A serine in an Asp-Ser-Leu motif, at the start of a helix, is the landmark of this site. The target is an acyl carrier protein from an unclassified Candidatus Epulonipiscium, and in this family that serine normally carries the phosphopantetheine arm. The binder is a nanobody, numbered sequentially along its chain rather than by an antibody scheme. All structures and outcomes here were computed, and none was measured.

Target sequence, possibly a single domain: MTFDKVKEIISNNLNIPISKIKLKSRLLHDFNADSLDLYQIVMNIEMDFDFEIDEKDIYKIKRVQDIVFIIDDKLSTDIDKKTENF

Starting nanobody: QVQLVETGGGLVQPGGSLRLSCAASGFRFVFASMGWARQVPGKGLEWVSYINFWGEIDYQDSVKGRFTISRDNAKSTVYLQMNSLKPEDTAVYYCATRYVNVATLTLEPSWGQGTQVTVSS

Predicted structure:
Amino acid sequence: MTFDKVKEIISNNLNIPISKIKLKSRLLHDFNADSLDLYQIVMNIEMDFDFEIDEKDIYKIKRVQDIVFIIDDKLSTDIDKKTENF
Amino acid sequence: QVQLVETGGGLVQPGGSLRLSCAASGFRFVFASMGWARQVPGKGLEWVSYINFWGEIDYQDSVKGRFTISRDNAKSTVYLQMNSLKPEDTAVYYCATRYVNVATLTLEPSWGQGTQVTVSS
């Protein structure tokens, strides 16, 4: 599940128990993440999911669910591209 | 090469307005907090306003309601709209950043060269 992997990345980067990470959690207000934290989370997501997040999408990240949405949208698009040749 | 280039300073009468611009380059703007500081003649450097990478904004009490900071992420540019200017706003205004240095994985400060704002009759 995308959310489970995202929780692990956030937990490891921010040293927050997985149980405290909810889809609606705010990265700044709930976890006090700074820009270095966000940079590292983004890089770890890009490595684990093997894609590059567009900067316009990075600016929209406020909550954990925004990250999950970006990943799920990319996975859906990649599936569509792989099936175009059927 | 980190660069911050300020423009828009000048001479203005009390009650007037100016818009400062700061073009940023040499770092990933998406991960940067941006701000303005000023050097008032005969006084030290003081913070004026910032806009962090989350888009949260704050102002020094003396400029709140008169100054507005904003950022244009597509242009890697931060602005300071200064309205209702007073003689005590006379200063050299510096653009400032805390940016991610990807080579060292650190948050680092950087400053522009400054632009003079003079509020005088």
């Amino acid at each position: 599940m995308t959310f489970d992997k995202v929780k692990e990345i956030i937990s490891n980067n921010l040293n927050i128990p997985i149980s405290k990470i909810k889809l609606k959690s705010r990265l700044l207000h709930d976890f006090n993440a700074d820009s270095l934290d966000l940079y590292q989370i983004v890089m770890n997501i890009e490595m684990d999911f093997d894609f590059e997040i567009d900067e316009k999408d990075i600016y929209k990240i406020k909550r954990v669910q925004d990250i999950v949405f970006i990943i799920d949208d990319k996975l859906s698009t990649d599936i569509d591209k792989k099936t175009e040749n059927f | 090469q980190v660069q911050l280039v300020e423009t828009g300073g000048g001479l203005v009468q009390p009650g007037g307005s100016l818009r400062l611009s700061c073009a940023a380059s040499g770092f990933r703007f998406v991960f940067a907090s941006m701000g303005w500081a000023r050097q008032v003649p005969g006084k030290g450097l003081e913070w004026v306003s910032y806009i962090n990478f989350w888009g949260e904004i704050d102002y020094q009490d003396s400029v709140k309601g008169r100054f507005t900071i904003s950022r244009d992420n597509a242009k890697s540019t931060v602005y300071l709209q200064m309205n209702s200017l007073k003689p005590e706003d006379t200063a050299v205004y510096y653009c400032a950043t805390r940016y991610v240095n990807v080579a060292t994985l650190t948050l680092e400060p950087s400053w522009g060269q400054g632009t003079q704002v003079t509020v005088s009759s």

The nanobody's three CDR loops met the target around that serine, Ser35. Each trial made one substitution in the incumbent, the best design up to that point, and was compared with it.

## Trial 1: F29Y

The binder's Phe29, in CDR1, only grazed the target's Tyr59. With F29Y, predicted binding was unchanged. Tyrosine made the same faint contact, and its hydroxyl apparently found no useful partner. Phe29 stayed.

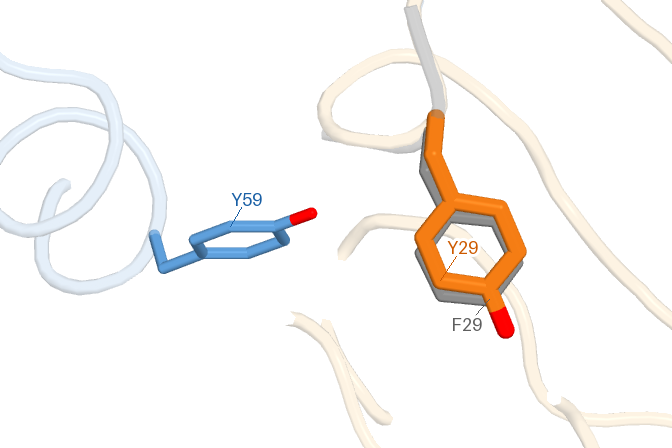
F29Y beside the target's Tyr59, with the old side chain gray, the new one orange and target residues blue. These views use one predicted model apiece and draw its polar contacts as dashes; the text counts only contacts that most of the models share.

## Trial 2: S33D

S33D replaced a CDR1 serine that had no lasting contact with the target. The variant ranked higher and became the incumbent. Asp33 lightly touched the target's Ser35. A carboxylate can accept a hydrogen bond from serine, but none was seen here, so the cause of the gain was uncertain.

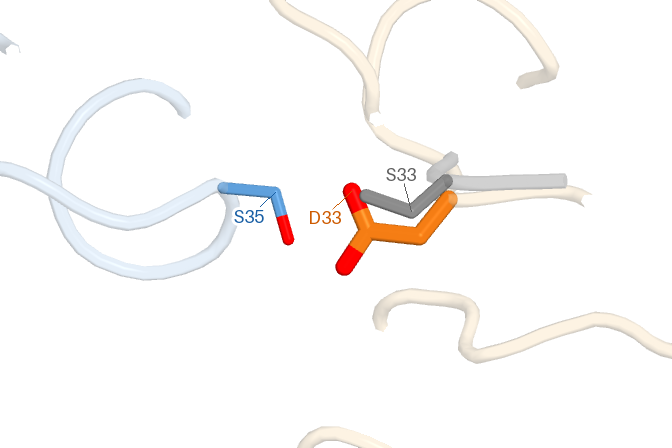
S33D near the target's Ser35.

## Trial 3: D58S

The binder's Asp58, in CDR2, did not engage the target. D58S left the ranking essentially level and was not kept. Serine made no contact either, suggesting that this charge mattered little.

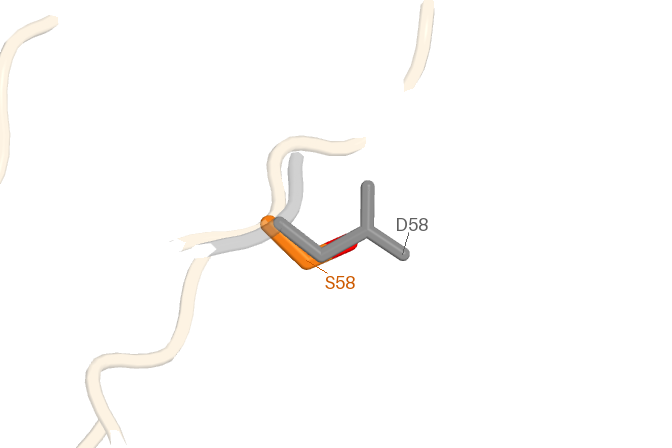
D58S, with no target residue close enough to draw.

## Trial 4: T106I

In CDR3, Thr106 brushed the target's Leu36. T106I reduced predicted binding and was dropped. Isoleucine still only brushed Leu36, so the contacts did not explain the loss. Possibly the loop preferred a small polar residue here.

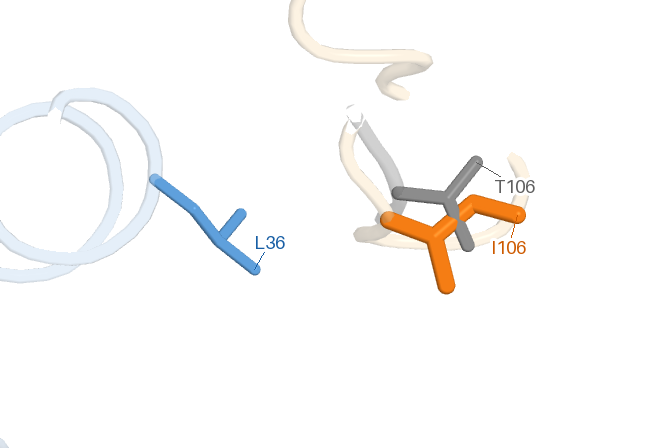
T106I beside the target's Leu36.

## Trial 5: F31I

The binder's Phe31, in CDR1, lay against the target's Leu38, Tyr39, Val42 and Ile58, while its backbone hydrogen-bonded to Ser35. F31I ranked far lower and was discarded. No reliable binding arrangement was predicted, so new contacts could not be read. A shorter, branched side chain probably could not fill the hydrophobic space occupied by the flat ring.

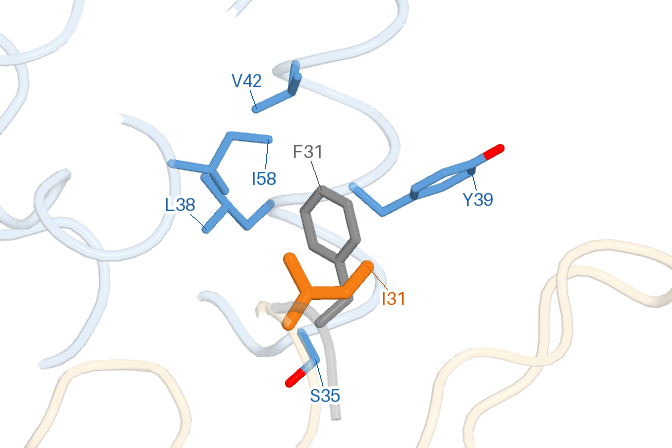
F31I with the target's Ser35, Leu38, Tyr39, Val42 and Ile58.

## Trial 6: V30W

Val30, in CDR1, nestled against the target's Glu55, Ile58 and Tyr59, with a backbone hydrogen bond to Tyr59. Predicted binding fell sharply with V30W, so valine stayed. Tryptophan reached Glu55 and Tyr59 but lost both Ile58 and the hydrogen bond. Its bulk likely held the loop away from the surface.

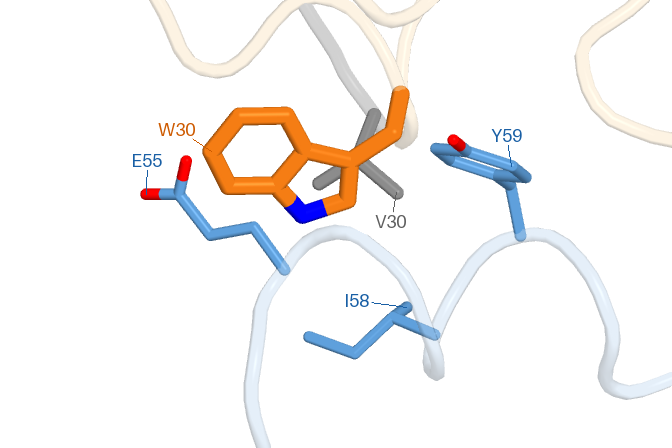
V30W with the target's Glu55, Ile58 and Tyr59.

## Trial 7: T106S

T106S returned to the binder's Thr106 and its glancing contact with the target's Leu36. The ranking hardly moved, and threonine was retained. Serine touched Leu36 just as lightly. Together with the isoleucine result, this suggested that a small hydroxyl-bearing residue suited the position and that the methyl group was dispensable.

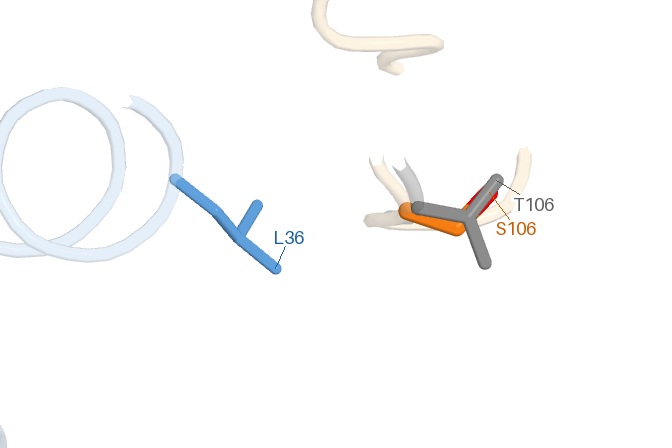
T106S beside the target's Leu36.

## Trial 8: F53W

Phe53, in CDR2, rested on the target's Asp34, Ser35 and Leu38. F53W improved predicted binding and was carried forward. Trp53 kept those partners and extended to Leu28 and Ala33.

Nearby, the binder's Trp54 gained contact with the target's Arg26 and His29 but lost its hydrogen bond to the Ala33 backbone. The binder's Leu107 picked up contact with Asp34, while Glu56 left Leu28. The gain may have come from the broader ring, from this resettling, or from both.

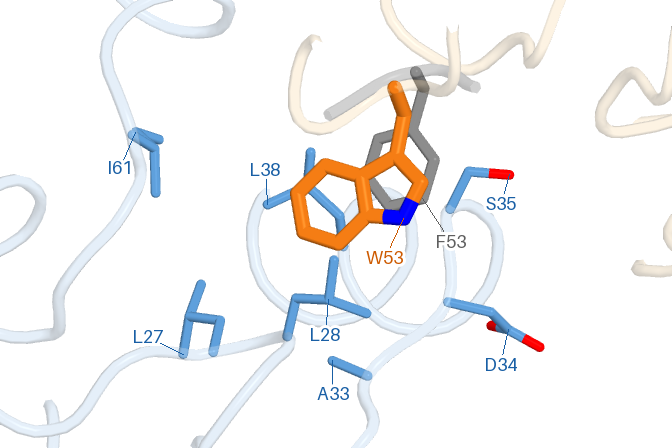
F53W with target residues including Leu28, Ala33, Asp34, Ser35 and Leu38.

## Trial 9: W53T

The binder's Trp53 now spanned the target's Leu28, Ala33, Asp34, Ser35 and Leu38. After W53T, predicted binding was about the same, and Trp53 remained.

Threonine touched only Ser35. The binder's Asp33 formed a hydrogen bond to that serine as Phe31 lost its own. Trp54 left the target's Arg26 and His29 and returned to Ala33, regaining its hydrogen bond. These new interactions may have offset the lost ring, so size alone did not account for this position.

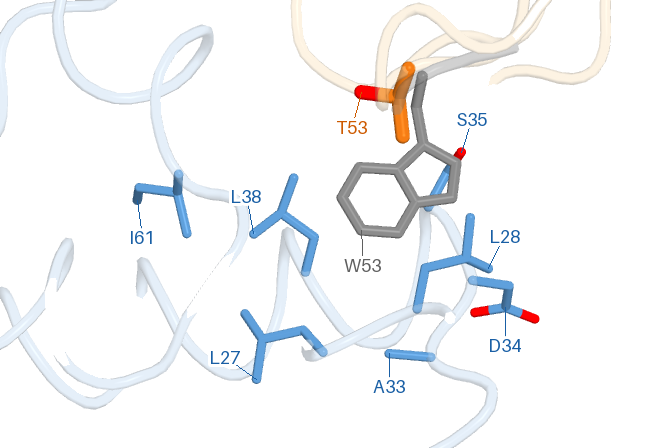
W53T with target residues including Leu28, Ala33, Asp34, Ser35 and Leu38.

## Trial 10: V30L

V30L lengthened the binder's Val30, which touched the target's Glu55, Ile58 and Tyr59 and made a backbone hydrogen bond to Tyr59. The design ranked much lower and was set aside.

Leucine kept those neighbors but lost the hydrogen bond. The binder's Phe31 also lost the target's Val42, and Trp54 lost Leu27. Both larger replacements had broken the same bond, suggesting that compact valine let the backbone approach closely.

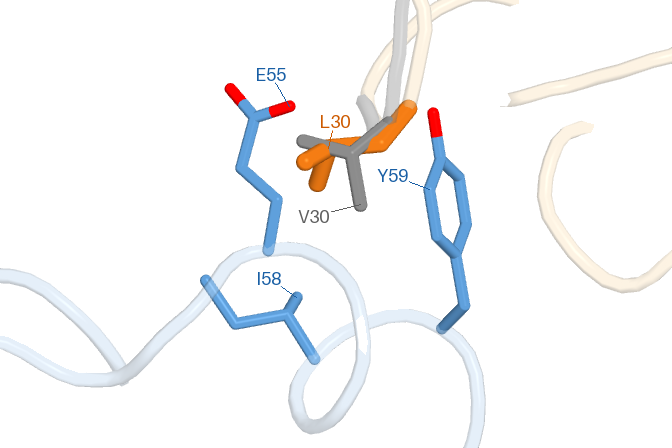
V30L with the target's Glu55, Ile58 and Tyr59.

## Trial 11: L107Y

Leu107, in CDR3, leaned on the target's Asp34 and Leu36, either side of Ser35. L107Y greatly reduced predicted binding and was not adopted. The modelled complex was too uncertain to assign contacts. A longer, rigid ring with a polar tip may not have fitted where leucine did.

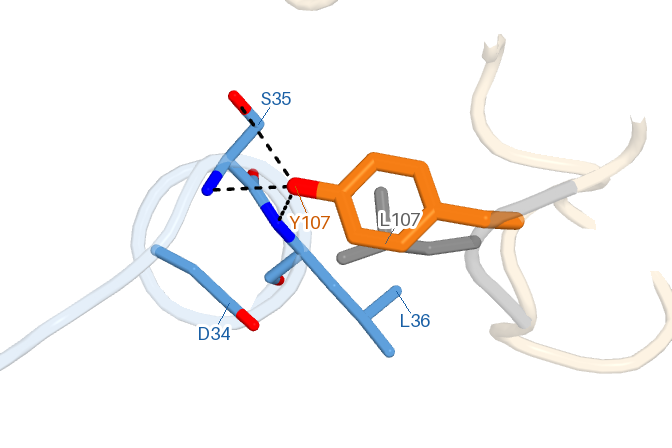
L107Y with the target's Asp34, Ser35 and Leu36.

## Trial 12: E56Q

Glu56, in CDR2, hydrogen-bonded to the target's His29. The E56Q variant ranked alongside the incumbent, which stood. Glutamine gave up that bond and settled against Leu28, while the binder's Trp54 lost the target's Leu27. Neither the charge nor the bond seemed essential when a similarly sized side chain remained in contact.

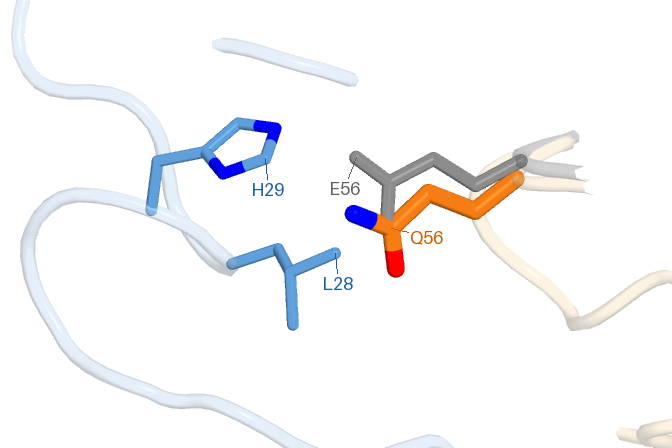
E56Q with the target's Leu28 and His29.

## Trial 13: F29S

F29S removed the binder's Phe29 ring, which skimmed the target's Tyr59. Predicted binding was essentially unchanged, and the substitution was not kept. Ser29 hydrogen-bonded to Tyr59 and the binder's Trp53 to the target's Ala33 backbone, while Trp54 lost Leu27. New hydrogen bonds need not bring a net gain, since polar groups must shed water to form them.

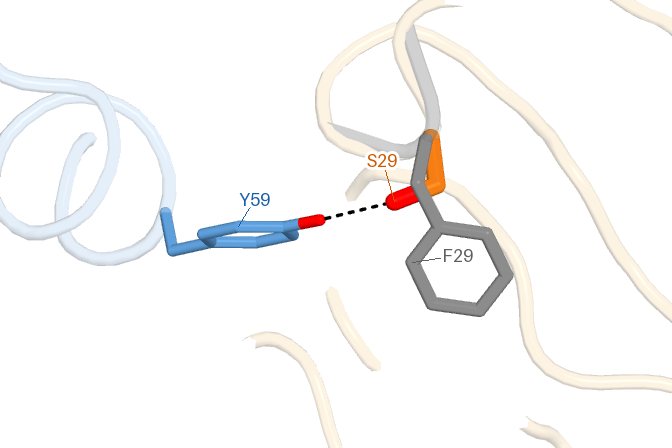
F29S beside the target's Tyr59.

## Trial 14: E56G

E56G removed the side chain of the binder's Glu56, the hydrogen-bond partner of the target's His29. It ranked lower, so glutamate stayed. Glycine had no persistent contact with the target. Since glutamine had been tolerated, the likely cost was the loss of any side-chain contact here, or added loop flexibility.

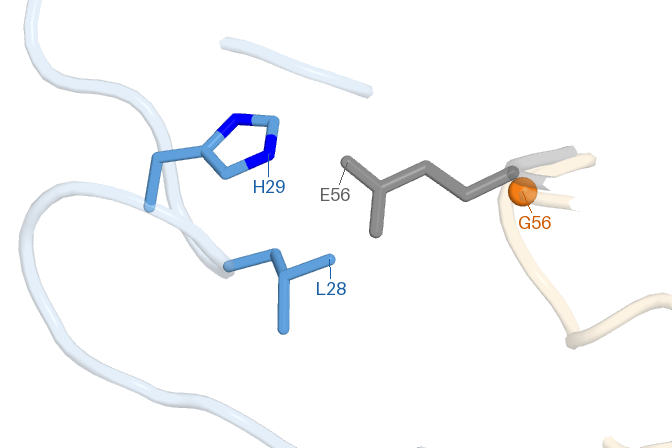
E56G with the target's Leu28 and His29.

## Trial 15: F31L

F31L revisited the binder's Phe31, seated among the target's Leu38, Tyr39, Val42 and Ile58 with its backbone bonded to Ser35. Predicted binding dropped steeply, and phenylalanine was retained. As with isoleucine, no dependable complex emerged. Hydrophobicity alone appeared insufficient, and the ring's size and flat shape probably mattered.

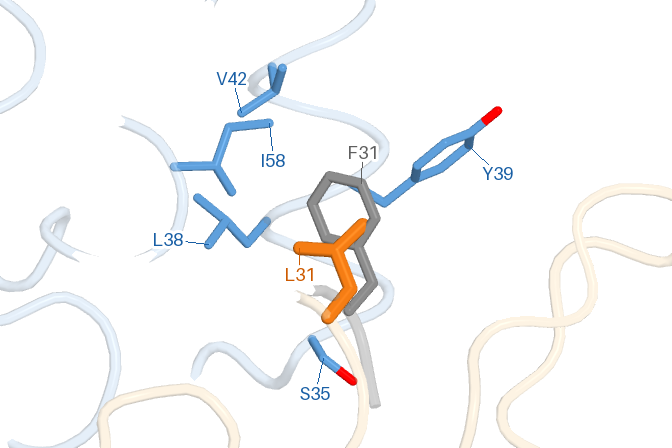
F31L with the target's Ser35, Leu38, Tyr39, Val42 and Ile58.

## Trial 16: F29M

The binder's Phe29 still made only marginal contact with the target's Tyr59. With F29M, the design ranked higher and became the incumbent.

Met29 touched Tyr59 no more firmly. However, the framework's Arg71 came against Tyr59, and the binder's Trp54 gained a hydrogen bond to the target's Lys62 backbone while losing Leu27. The benefit was probably indirect, with flexible methionine perhaps letting neighbors settle in a way that tyrosine and serine had not.

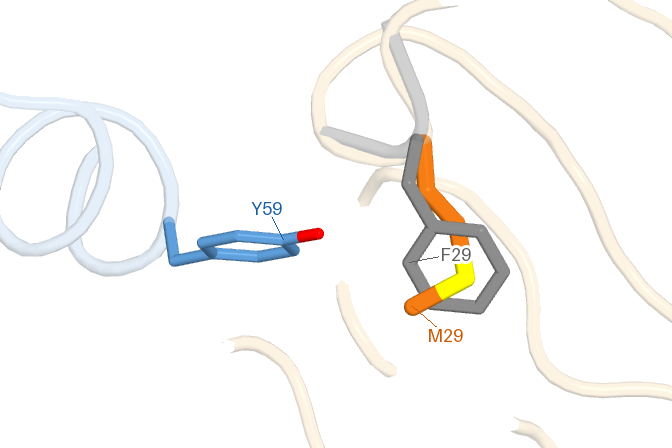
F29M beside the target's Tyr59.

## What the target wants

The best design combined S33D, F53W and F29M. It ranked far higher than the start, and its interface was predicted with confidence.

Final nanobody: QVQLVETGGGLVQPGGSLRLSCAASGFRMVFADMGWARQVPGKGLEWVSYINWWGEIDYQDSVKGRFTISRDNAKSTVYLQMNSLKPEDTAVYYCATRYVNVATLTLEPSWGQGTQVTVSS

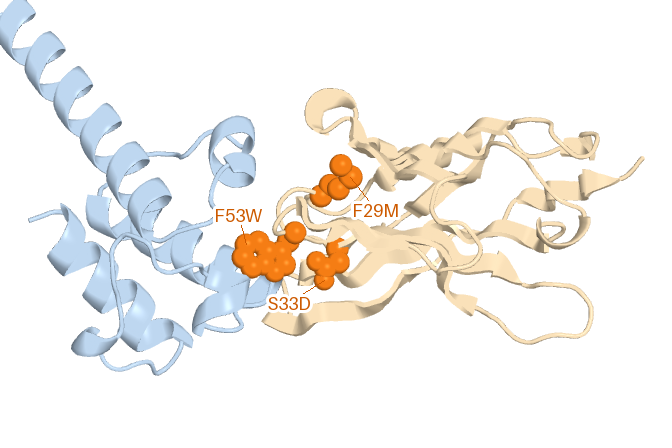
The whole final complex, with the target pale blue, the binder pale orange and side chains that differ from the start as orange spheres.

The predictions favored a closely fitted CDR1: compact valine at binder position 30, its backbone bonded to the target's Tyr59, and phenylalanine at 31, against Leu38, Tyr39, Val42 and Ile58. In CDR3 they favored leucine at 107, beside the target's Asp34 and Leu36.

Around this core, the preferred binder residues were methionine at 29, aspartate at 33 and tryptophan at 53, although threonine did about as well there. Position 56 accepted glutamate or glutamine, and 106 threonine or serine. Other contacts were never tested by substitution: the binder's Arg28 formed a salt bridge with the target's Glu55, Trp54 lay by Leu28 and Lys62, and Val100, Val102 and Leu105 gathered around Tyr39.

The predictions argued most strongly against enlarging the binder's Val30, replacing Phe31 with a branched aliphatic residue, or putting tyrosine at 107. Less severely, they disfavored glycine at 56 and isoleucine at 106.